Designing a nanobody against Buchnera octanoyltransferase

A lysine projects from a helix of the target, octanoyltransferase from Buchnera aphidicola, placing a positive charge among isoleucines and a tyrosine. The starting design, a 118-residue nanobody, sits over it. Nothing here is measured: every structure and every outcome comes from a computer prediction.

Target sequence: MNIIIRNLGICNWLGIEEKMIKFTKNRSFNTSDELWCLEHYPVFTYGVLEKKKYAPFIHKIPVFKSNRGGKITFHGPGQLIIYLLIDLRRKKIKFYELVNRIEILIIHILKILKISSYTKKKHPGIYVKKKKICSLGFRIINGCSLHGISLNVNMDLKPFNFISPCGNKKIKMTQIKNFKKNITIKNVQEIFIKNFYILFNY

Starting nanobody: QVQLVESGGGLVQAGGSLRLSCAASRSKIKPSDMGWYRQAPGKQRELVADIYSDGFSLYADSVKGRFTIARDNAKNTAYLQMNSLKPEDTAVYYCNALDMFKPSRLLWGQGTQVTVSS

Computed backbone of the complex, before any changes:
């Protein structure tokens, strides 16, 4: 089965979202699924569940509205972004099954790195010792997924302190580097892709 | 068709050593990693060791300190040195790699039996 892996480097968020939406609206049943692997320049984005209005900048970092699920989050260098562009009808899986499989995958790759992690029912994301290490935010258009996950690897976590994802500041962030020194984005990306192939039978 | 070919399995006494090899059947592959999974009867397949092209390596806790993985990037070959073998290491060992040659594909070997007698 064909899936295309795209290594895009560090990208501006706005242009990438536009490309994802165009790809998703223009694909057909025969269009191969894609994984887009990248990092973003510093940016705040907020999804469709966010009730607050934001100024165009927070501490000189631009803020954009996204059509993804969820509320406000931060992206920056050292955070691994995987956008999943999958025809769920062709794969014969439901949206909730996609989300569950990706959660299982993230927990599995963290276990491979000797990092115990878990999910919470009322607070989406993957957690390590009560801190969030991975955020998930998807959208479905015409039975096809877009957006995906952000996994904190070796980034500057301070910008997360400028936002309150749940209306308060009790949610803390962590990253892989705090548990496994010398880990790189490339290492984590390659582990993710290999185990994605295994779990999704590509 | 690209295939991964394992060798070096067999029967060994507890405390002994074996060296597994895994090579691609073709020269036109670009593996991001090469490694081994193992499966004992009645158990799930588990990661044993994996090594990436930059030398970054992973080990299951149960084999750390006893097993060493290495790769020869020029030959697209990986080696698993298994020392201080225990009966609990008895399993079929499968070589595995994600080939990033376009299109990308997940490769599995046929498996080689390792049996460690007490």
């Amino acid at each position: 089965m064909n899936i295309i892996i795209r290594n895009l480097g560090i990208c501006n968020w706005l242009g990438i979202e536009e490309k994802m939406i165009k790809f998703t609206k223009n694909r057909s049943f025969n269009t191969s699924d894609e994984l887009w692997c990248l990092e973003h320049y510093p940016v705040f984005t907020y999804g469709v569940l966010e009730k607050k209005k934001y100024a165009p900048f927070i501490h000189k970092i631009p803020v954009f509205k996204s059509n993804r699920g969820g509320k406000i989050t931060f992206h920056g260098p050292g955070q691994l972004i995987i956008y999943l562009l999958i025809d769920l009808r062709r794969k014969k899986i439901k949206f909730y099954e996609l989300v569950n499989r990706i959660e299982i995958l993230i927990i599995h790759i963290l276990k491979i790195l000797k990092i115990s992690s878990y999910t919470k029912k009322k607070h989406p994301g993957i957690y390590v010792k009560k801190k969030k290490i991975c955020s998930l935010g998807f959208r479905i258009i015409n039975g096809c997924s877009l957006h995906g996950i952000s996994l904190n690897v070796n980034m500057d976590l301070k910008p997360f302190n400028f936002i309150s994802p749940c209306g308060n500041k009790k949610i803390k962030m962590t990253q892989i580097k705090n548990f496994k020194k010398n880990i790189t984005i490339k290492n984590v990306q390659e582990i993710f892709i290999k185990n994605f192939y295994i779990l999704f039978n590509y | 068709q690209v295939q991964l070919v394992e060798s070096g399995g067999g029967l060994v006494q507890a405390g002994g050593s074996l060296r597994l090899s895994c090579a691609a059947s073709r020269s036109k592959i670009k593996p991001s990693d090469m490694g081994w999974y193992r499966q004992a009867p009645g158990k799930q397949r588990e990661l044993v060791a994996d090594i990436y092209s930059d030398g970054f390596s992973l080990y299951a806790d149960s084999v750390k300190g006893r097993f060493t993985i290495a790769r020869d990037n020029a030959k697209n070959t990986a080696y698993l040195q298994m020392n201080s073998l225990k009966p609990e290491d008895t399993a079929v060992y499968y070589c595995n790699a994600l080939d990033m040659f376009k299109p990308s594909r997940l490769l599995w070997g046929q498996g080689t039996q390792v049996t460690v007698s007490s």

Residues are numbered sequentially along each chain, not by an antibody scheme. The lysine is target Lys194, which initially forms salt bridges with binder Asp33 and Asp50 and a hydrogen bond with binder Asn96. Each variant makes replacements in the best design so far, within the nanobody's binding loops, CDR1 to CDR3.

1. What's the verdict on Asp50 to Tyr, Tyr52 to Asp and Asp54 to Glu? Very unfavourable, with much weaker predicted binding. In the starting CDR2, Asp50 pairs with target Lys194, Tyr52 rests against target Glu190 and Ile191, and Asp54 hydrogen-bonds to target Asn187. The variant cannot be placed reliably, so its contacts are unknown. Plausibly, it suffers from losing a salt bridge and putting a negative charge beside Glu190.

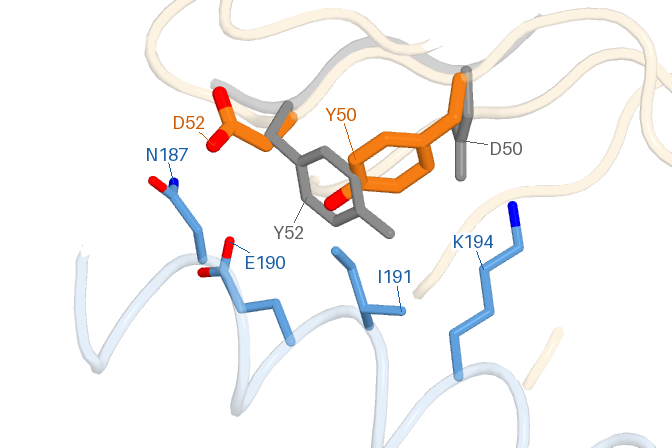
Tyr52 to Asp and Asp50 to Tyr are overlaid on the earlier pose, with old side chains gray, new ones orange, and target Asn187, Glu190, Ile191 and Lys194 blue. Here and below, any dashes link polar atoms that lie close in one sampled model; the text goes by what most predictions agree on, which may be fewer bonds.

2. Is binding impaired by Leu98 to Ile and Leu106 to Tyr? Yes, severely, according to the prediction. Both CDR3 leucines lie against target Tyr197, and Leu98 also meets target Ile193 and Lys194. No dependable arrangement emerges for the variant. Isoleucine branches closer to the backbone and tyrosine is bulkier, so either might spoil the fit against the helix.

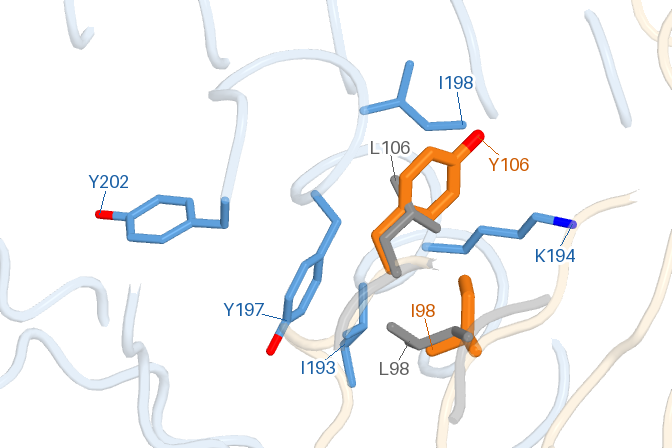
Leu98 to Ile and Leu106 to Tyr are overlaid on the earlier pose near target Ile193, Lys194, Tyr197 and Ile198.

3. For binding to the target, is the variant with Asp50 to Leu and Phe56 to Trp an upgrade or a downgrade? A large predicted downgrade. Binder Phe56, in CDR2, nestles against target Lys180, Ile183 and Asn187, where tryptophan may be too big, and leucine cannot reproduce Asp50's salt bridge to target Lys194. With the variant's position uncertain, either could be responsible.

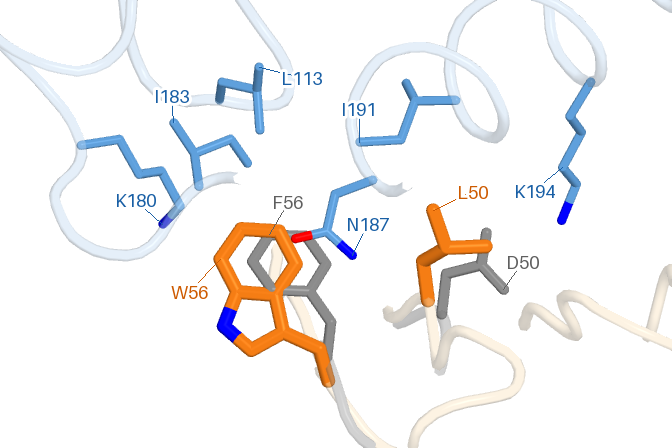
Phe56 to Trp and Asp50 to Leu are overlaid on the earlier pose near target Lys180, Ile183, Asn187 and Lys194.

4. Is the variant with Leu58 to Ile and Ser104 to Pro expected to bind the target worse? Yes, far worse. Leu58 in CDR2 covers target Ile112 and Ile191, while Ser104 in CDR3 only grazes target Ile5 and Tyr197. The model finds no convincing placement for the variant, and the old contacts do not explain so large a loss.

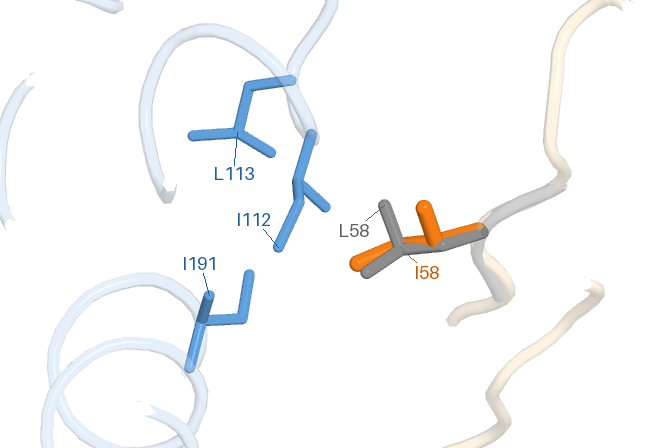
Leu58 to Ile is overlaid on the earlier pose beside target Ile112, Leu113 and Ile191.

5. What's the verdict on Phe56 to Leu and Leu98 to Phe? Strongly unfavourable: computed binding is much weaker. The binder gives up a ring beside target Lys180, Ile183 and Asn187 and adds one where Leu98 meets target Ile193, Lys194 and Tyr197. Both positions stay hydrophobic, which suggests a problem of shape, though there is no trustworthy complex to inspect.

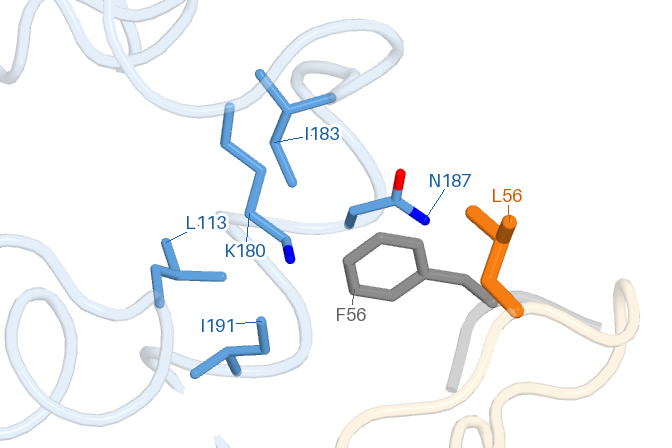
Phe56 to Leu is overlaid on the earlier pose among target Leu113, Lys180, Ile183 and Asn187.

6. Is binding impaired by Ser32 to Asp, Phe56 to Leu and Tyr59 to Ile? Yes, it is predicted to weaken. Binder Ser32, in CDR1, touches target Glu190, which could repel an aspartate. Binder Tyr59 bonds to target Lys114 through backbone, a link isoleucine could in principle keep, and the ring at 56 is again missing. The new contacts are too uncertain to separate these effects.

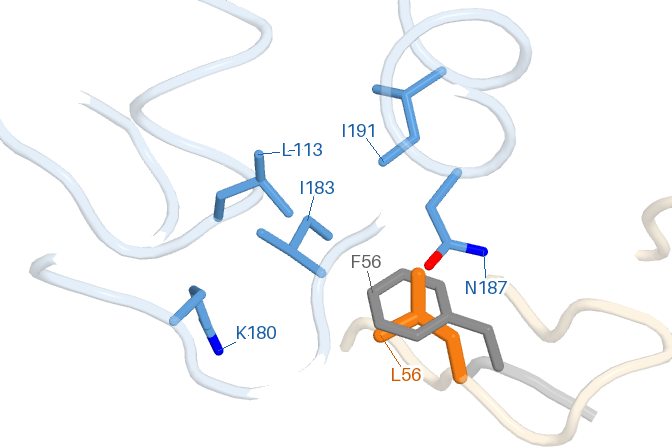
Phe56 to Leu is shown with target Leu113, Lys180, Ile183 and Asn187.

7. Is the variant with Asp33 to Ser, Leu58 to Ile and Pro103 to Arg an upgrade or a downgrade? A large upgrade in predicted binding, and all three replacements are carried forward. Binder Ser33 holds target Lys194 by a hydrogen bond in place of a salt bridge, and Ile58 keeps target Ile112 but leaves Ile191. Pro103 has no stable partner, whereas Arg103 lies along target Asn2 and Ile4 and hydrogen-bonds to the target's own Ser32. Binder Ser104 gains hydrogen bonds to target Tyr197 and the backbone of target Ile3, and binder Asp50 now also presses against Lys194. CDR3's new hold on the target's N-terminal segment is a likely contributor, although no replacement is tested alone.

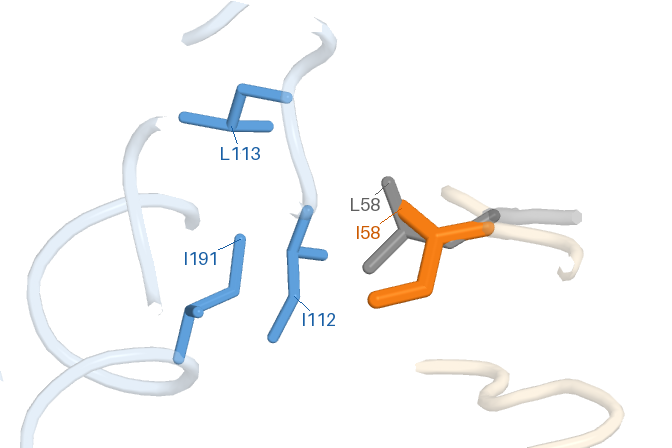
Leu58 to Ile is shown with target Ile112, Leu113 and Ile191.

8. Is the variant with Tyr59 to Phe and Leu106 to Met going to bind worse? Yes, it is predicted to fall below the new best design so far. Phe59 loses the backbone hydrogen bond to target Lys114, while Met106 keeps leucine's contacts with target Lys194, Tyr197 and Ile198. Binder Ser104 also loses its bond to target Ile3 and its packing against Tyr197. Even conservative replacements, it seems, can unsettle how a loop sits.

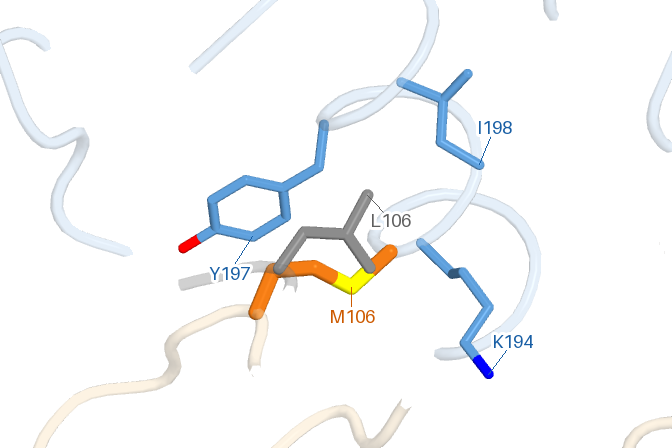
Leu106 to Met is shown with target Lys194, Tyr197 and Ile198.

9. What's the verdict on Ser33 to Asp and Phe56 to Ile? Unfavourable, with weaker modelled binding. Where Ser33 bonds to target Lys194, the restored aspartate merely brushes it and Glu190. Ile56 trades phenylalanine's packing against target Leu113, Ile183 and Asn187 for glancing contacts. The nanobody shifts, moving its Tyr52 from target Glu190 to Ile112 and Asn195 and losing hydrogen bonds to target Asn187 and Lys114. The ring at 56 may help hold CDR2 in place.

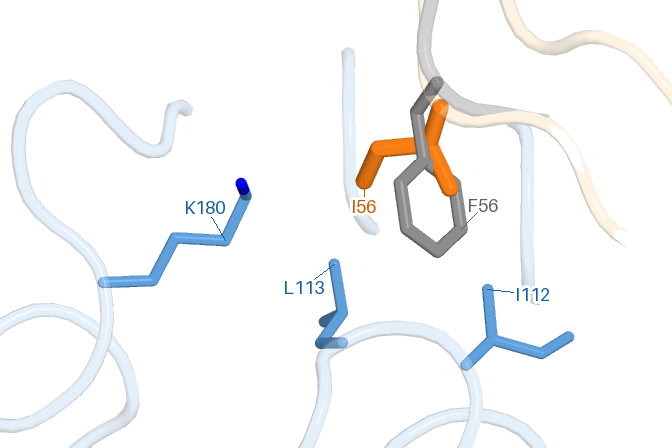
Phe56 to Ile is shown near target Ile112, Leu113 and Lys180, with the old binder overlaid on the new pose.

10. Is binding impaired by Asp54 to Ser, Phe56 to Ser and Leu106 to Trp? Yes, the predicted loss is large. The small serines probably give up Asp54's hydrogen bond to target Asn187 and Phe56's cover of target Leu113 and Ile183. Tryptophan may crowd leucine's place beside target Tyr197 and Ile198. These remain inferences, since the model cannot settle on a binding position.

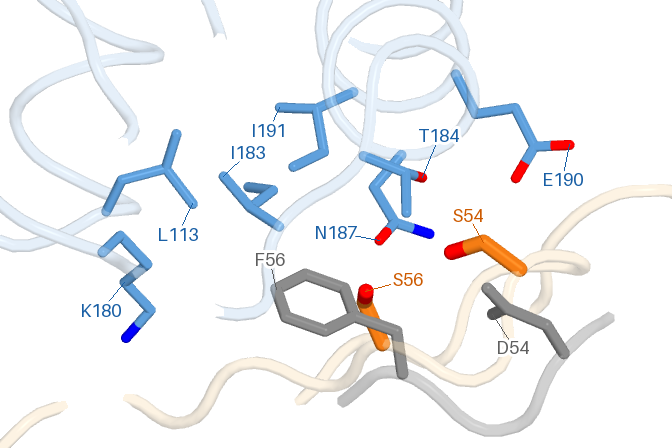
Phe56 to Ser and Asp54 to Ser are overlaid on the earlier pose near target Leu113, Ile183 and Asn187.

11. Is the variant with Asn96 to Asp and Leu98 to Phe an upgrade or a downgrade? A steep downgrade in computed binding. In CDR3, Asn96 hydrogen-bonds to target Lys194, and Leu98 lies against that lysine, Ile193 and Tyr197. Aspartate looks a natural partner for lysine, but binder Asp50 already supplies a charge there, and a second acid might be costly to bury. No reliable structure is available to check this.

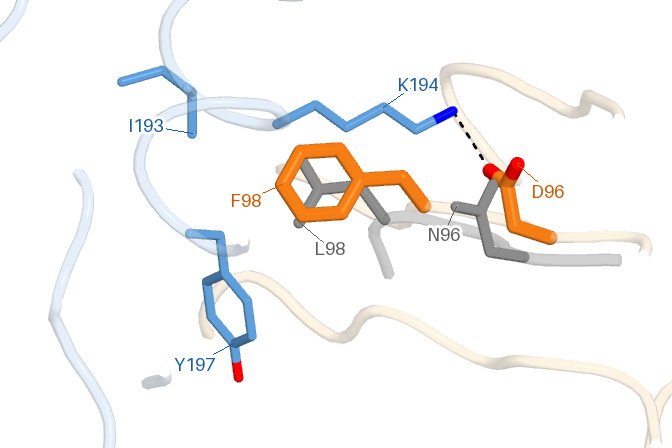
Leu98 to Phe and Asn96 to Asp are shown with target Ile193, Lys194 and Tyr197.

12. Is the variant with Ser33 to His, Tyr52 to Arg and Asn96 to Ser predicted to bind worse? Yes, much worse. It alters two hydrogen-bond partners of target Lys194 and removes the ring lying on target Glu190 and Ile191. Its own contacts are unresolved, but a disturbed fit around the lysine and an added positive charge nearby could both hurt.

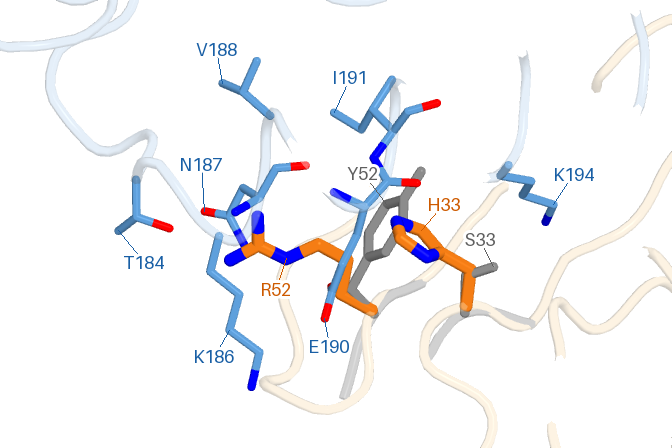
Tyr52 to Arg and Ser33 to His are overlaid on the earlier pose near target Asn187, Glu190, Ile191 and Lys194.

13. What's the verdict on Leu98 to Phe and Ser104 to Pro? Favourable: predicted binding improves, and both are carried forward. Phe98 keeps leucine's partners, target Ile193, Lys194 and Tyr197. Pro104 gives up serine's hydrogen bonds but fits against target Ile3, Ile5 and Tyr197, with a backbone hydrogen bond to target Asn2. Binder Lys102 now pairs backbone to backbone with target Ile5, and binder Met100 reaches target Glu190 and Ile193, while binder Ser32 and Asp50 lose some packing. Proline may stiffen CDR3 in a shape suited to the target's strand. Both replacements also occur in losing variants (4, 5 and 11), so their value apparently depends on context, perhaps on each other or on binder Arg103.

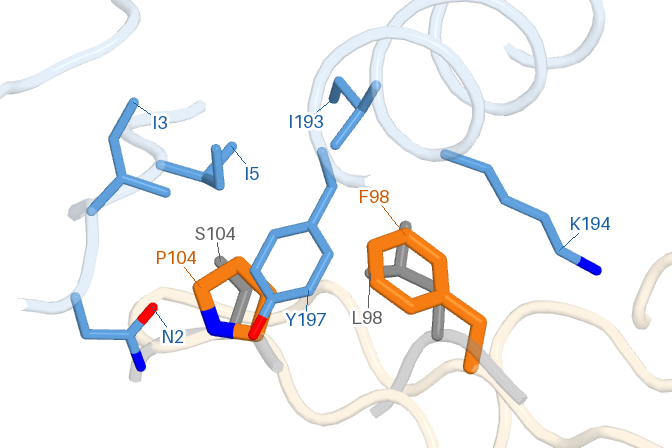
Ser104 to Pro and Leu98 to Phe are shown with target Asn2, Ile3, Ile5, Ile193, Lys194 and Tyr197.

14. Is binding impaired by Ser32 to Thr and Ser33 to Val? No, predicted binding is about the same, and the best design so far stays unchanged. Thr32 makes fuller contact with target Glu190, and Val33 leans on target Lys194 instead of hydrogen-bonding to it. This added packing may offset losses elsewhere, as binder Phe56, Pro104 and Leu106 let go of target Leu113, Asn2 and Ile198, respectively.

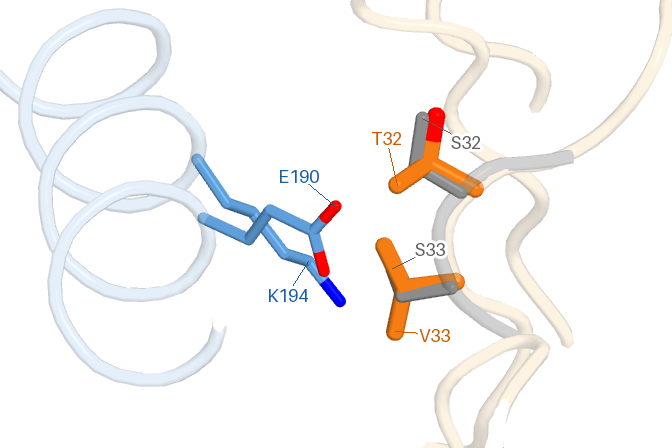
Ser33 to Val and Ser32 to Thr are shown with target Glu190 and Lys194.

15. Is the variant with Ser33 to Trp, Phe98 to Lys and Leu106 to Trp an upgrade or a downgrade? A major predicted downgrade. Bulky rings replace a small partner of target Lys194 and a leucine fitted against target Tyr197 and Ile198, while Lys98 would bring a like charge close to Lys194. Crowding and repulsion are reasonable suspects, though the variant has no well-defined placement.

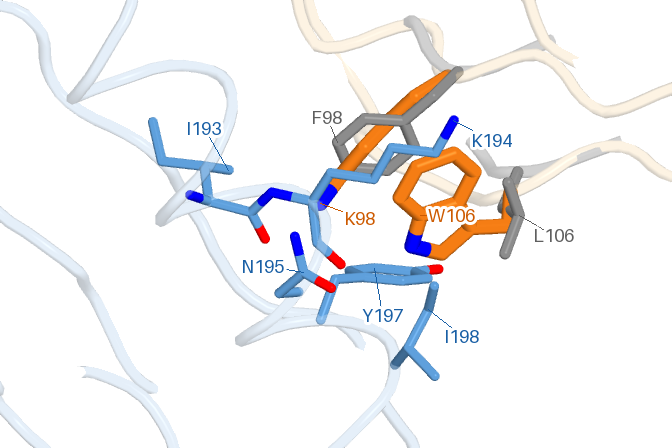
Phe98 to Lys and Leu106 to Trp are overlaid on the earlier pose near target Ile193, Lys194, Tyr197 and Ile198.

Which design is best overall? Variant 13, which combines Asp33 to Ser, Leu58 to Ile, Leu98 to Phe, Pro103 to Arg and Ser104 to Pro. Its interface is confidently modelled, and it is predicted to bind far better than the start.

Final sequence: QVQLVESGGGLVQAGGSLRLSCAASRSKIKPSSMGWYRQAPGKQRELVADIYSDGFSIYADSVKGRFTIARDNAKNTAYLQMNSLKPEDTAVYYCNAFDMFKRPRLLWGQGTQVTVSS

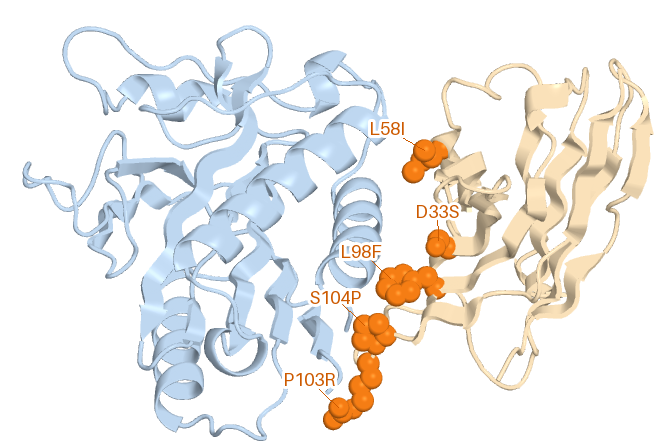
The final complex shows the target in pale blue and the binder in pale orange, with side chains that differ from the start as orange spheres.

What does this target want from a binder? The predictions favour surrounding target Lys194 with one acid, Asp50, and compact neutral partners: Asn96 and a serine at 33, where valine is also tolerated alongside Thr32. In CDR2 they favour rings at 52 and 56, against target Ile191 and Ile183, an aliphatic residue at 58 on target Ile112, and Asp54 bonded to target Asn187. Binder Tyr59 and framework Asp61 hold target Lys114. In CDR3 they favour hydrophobic side chains at 98 and 106 around target Tyr197, with Arg103 and Pro104 laid along the target's N-terminal strand.

The predictions disfavour variants that replace binder Asp50, Tyr52 or Phe56, add charge or great bulk around target Lys194, or put a large ring at binder position 106. Because the replacements always come in groups, these warnings apply most firmly to the combinations tried.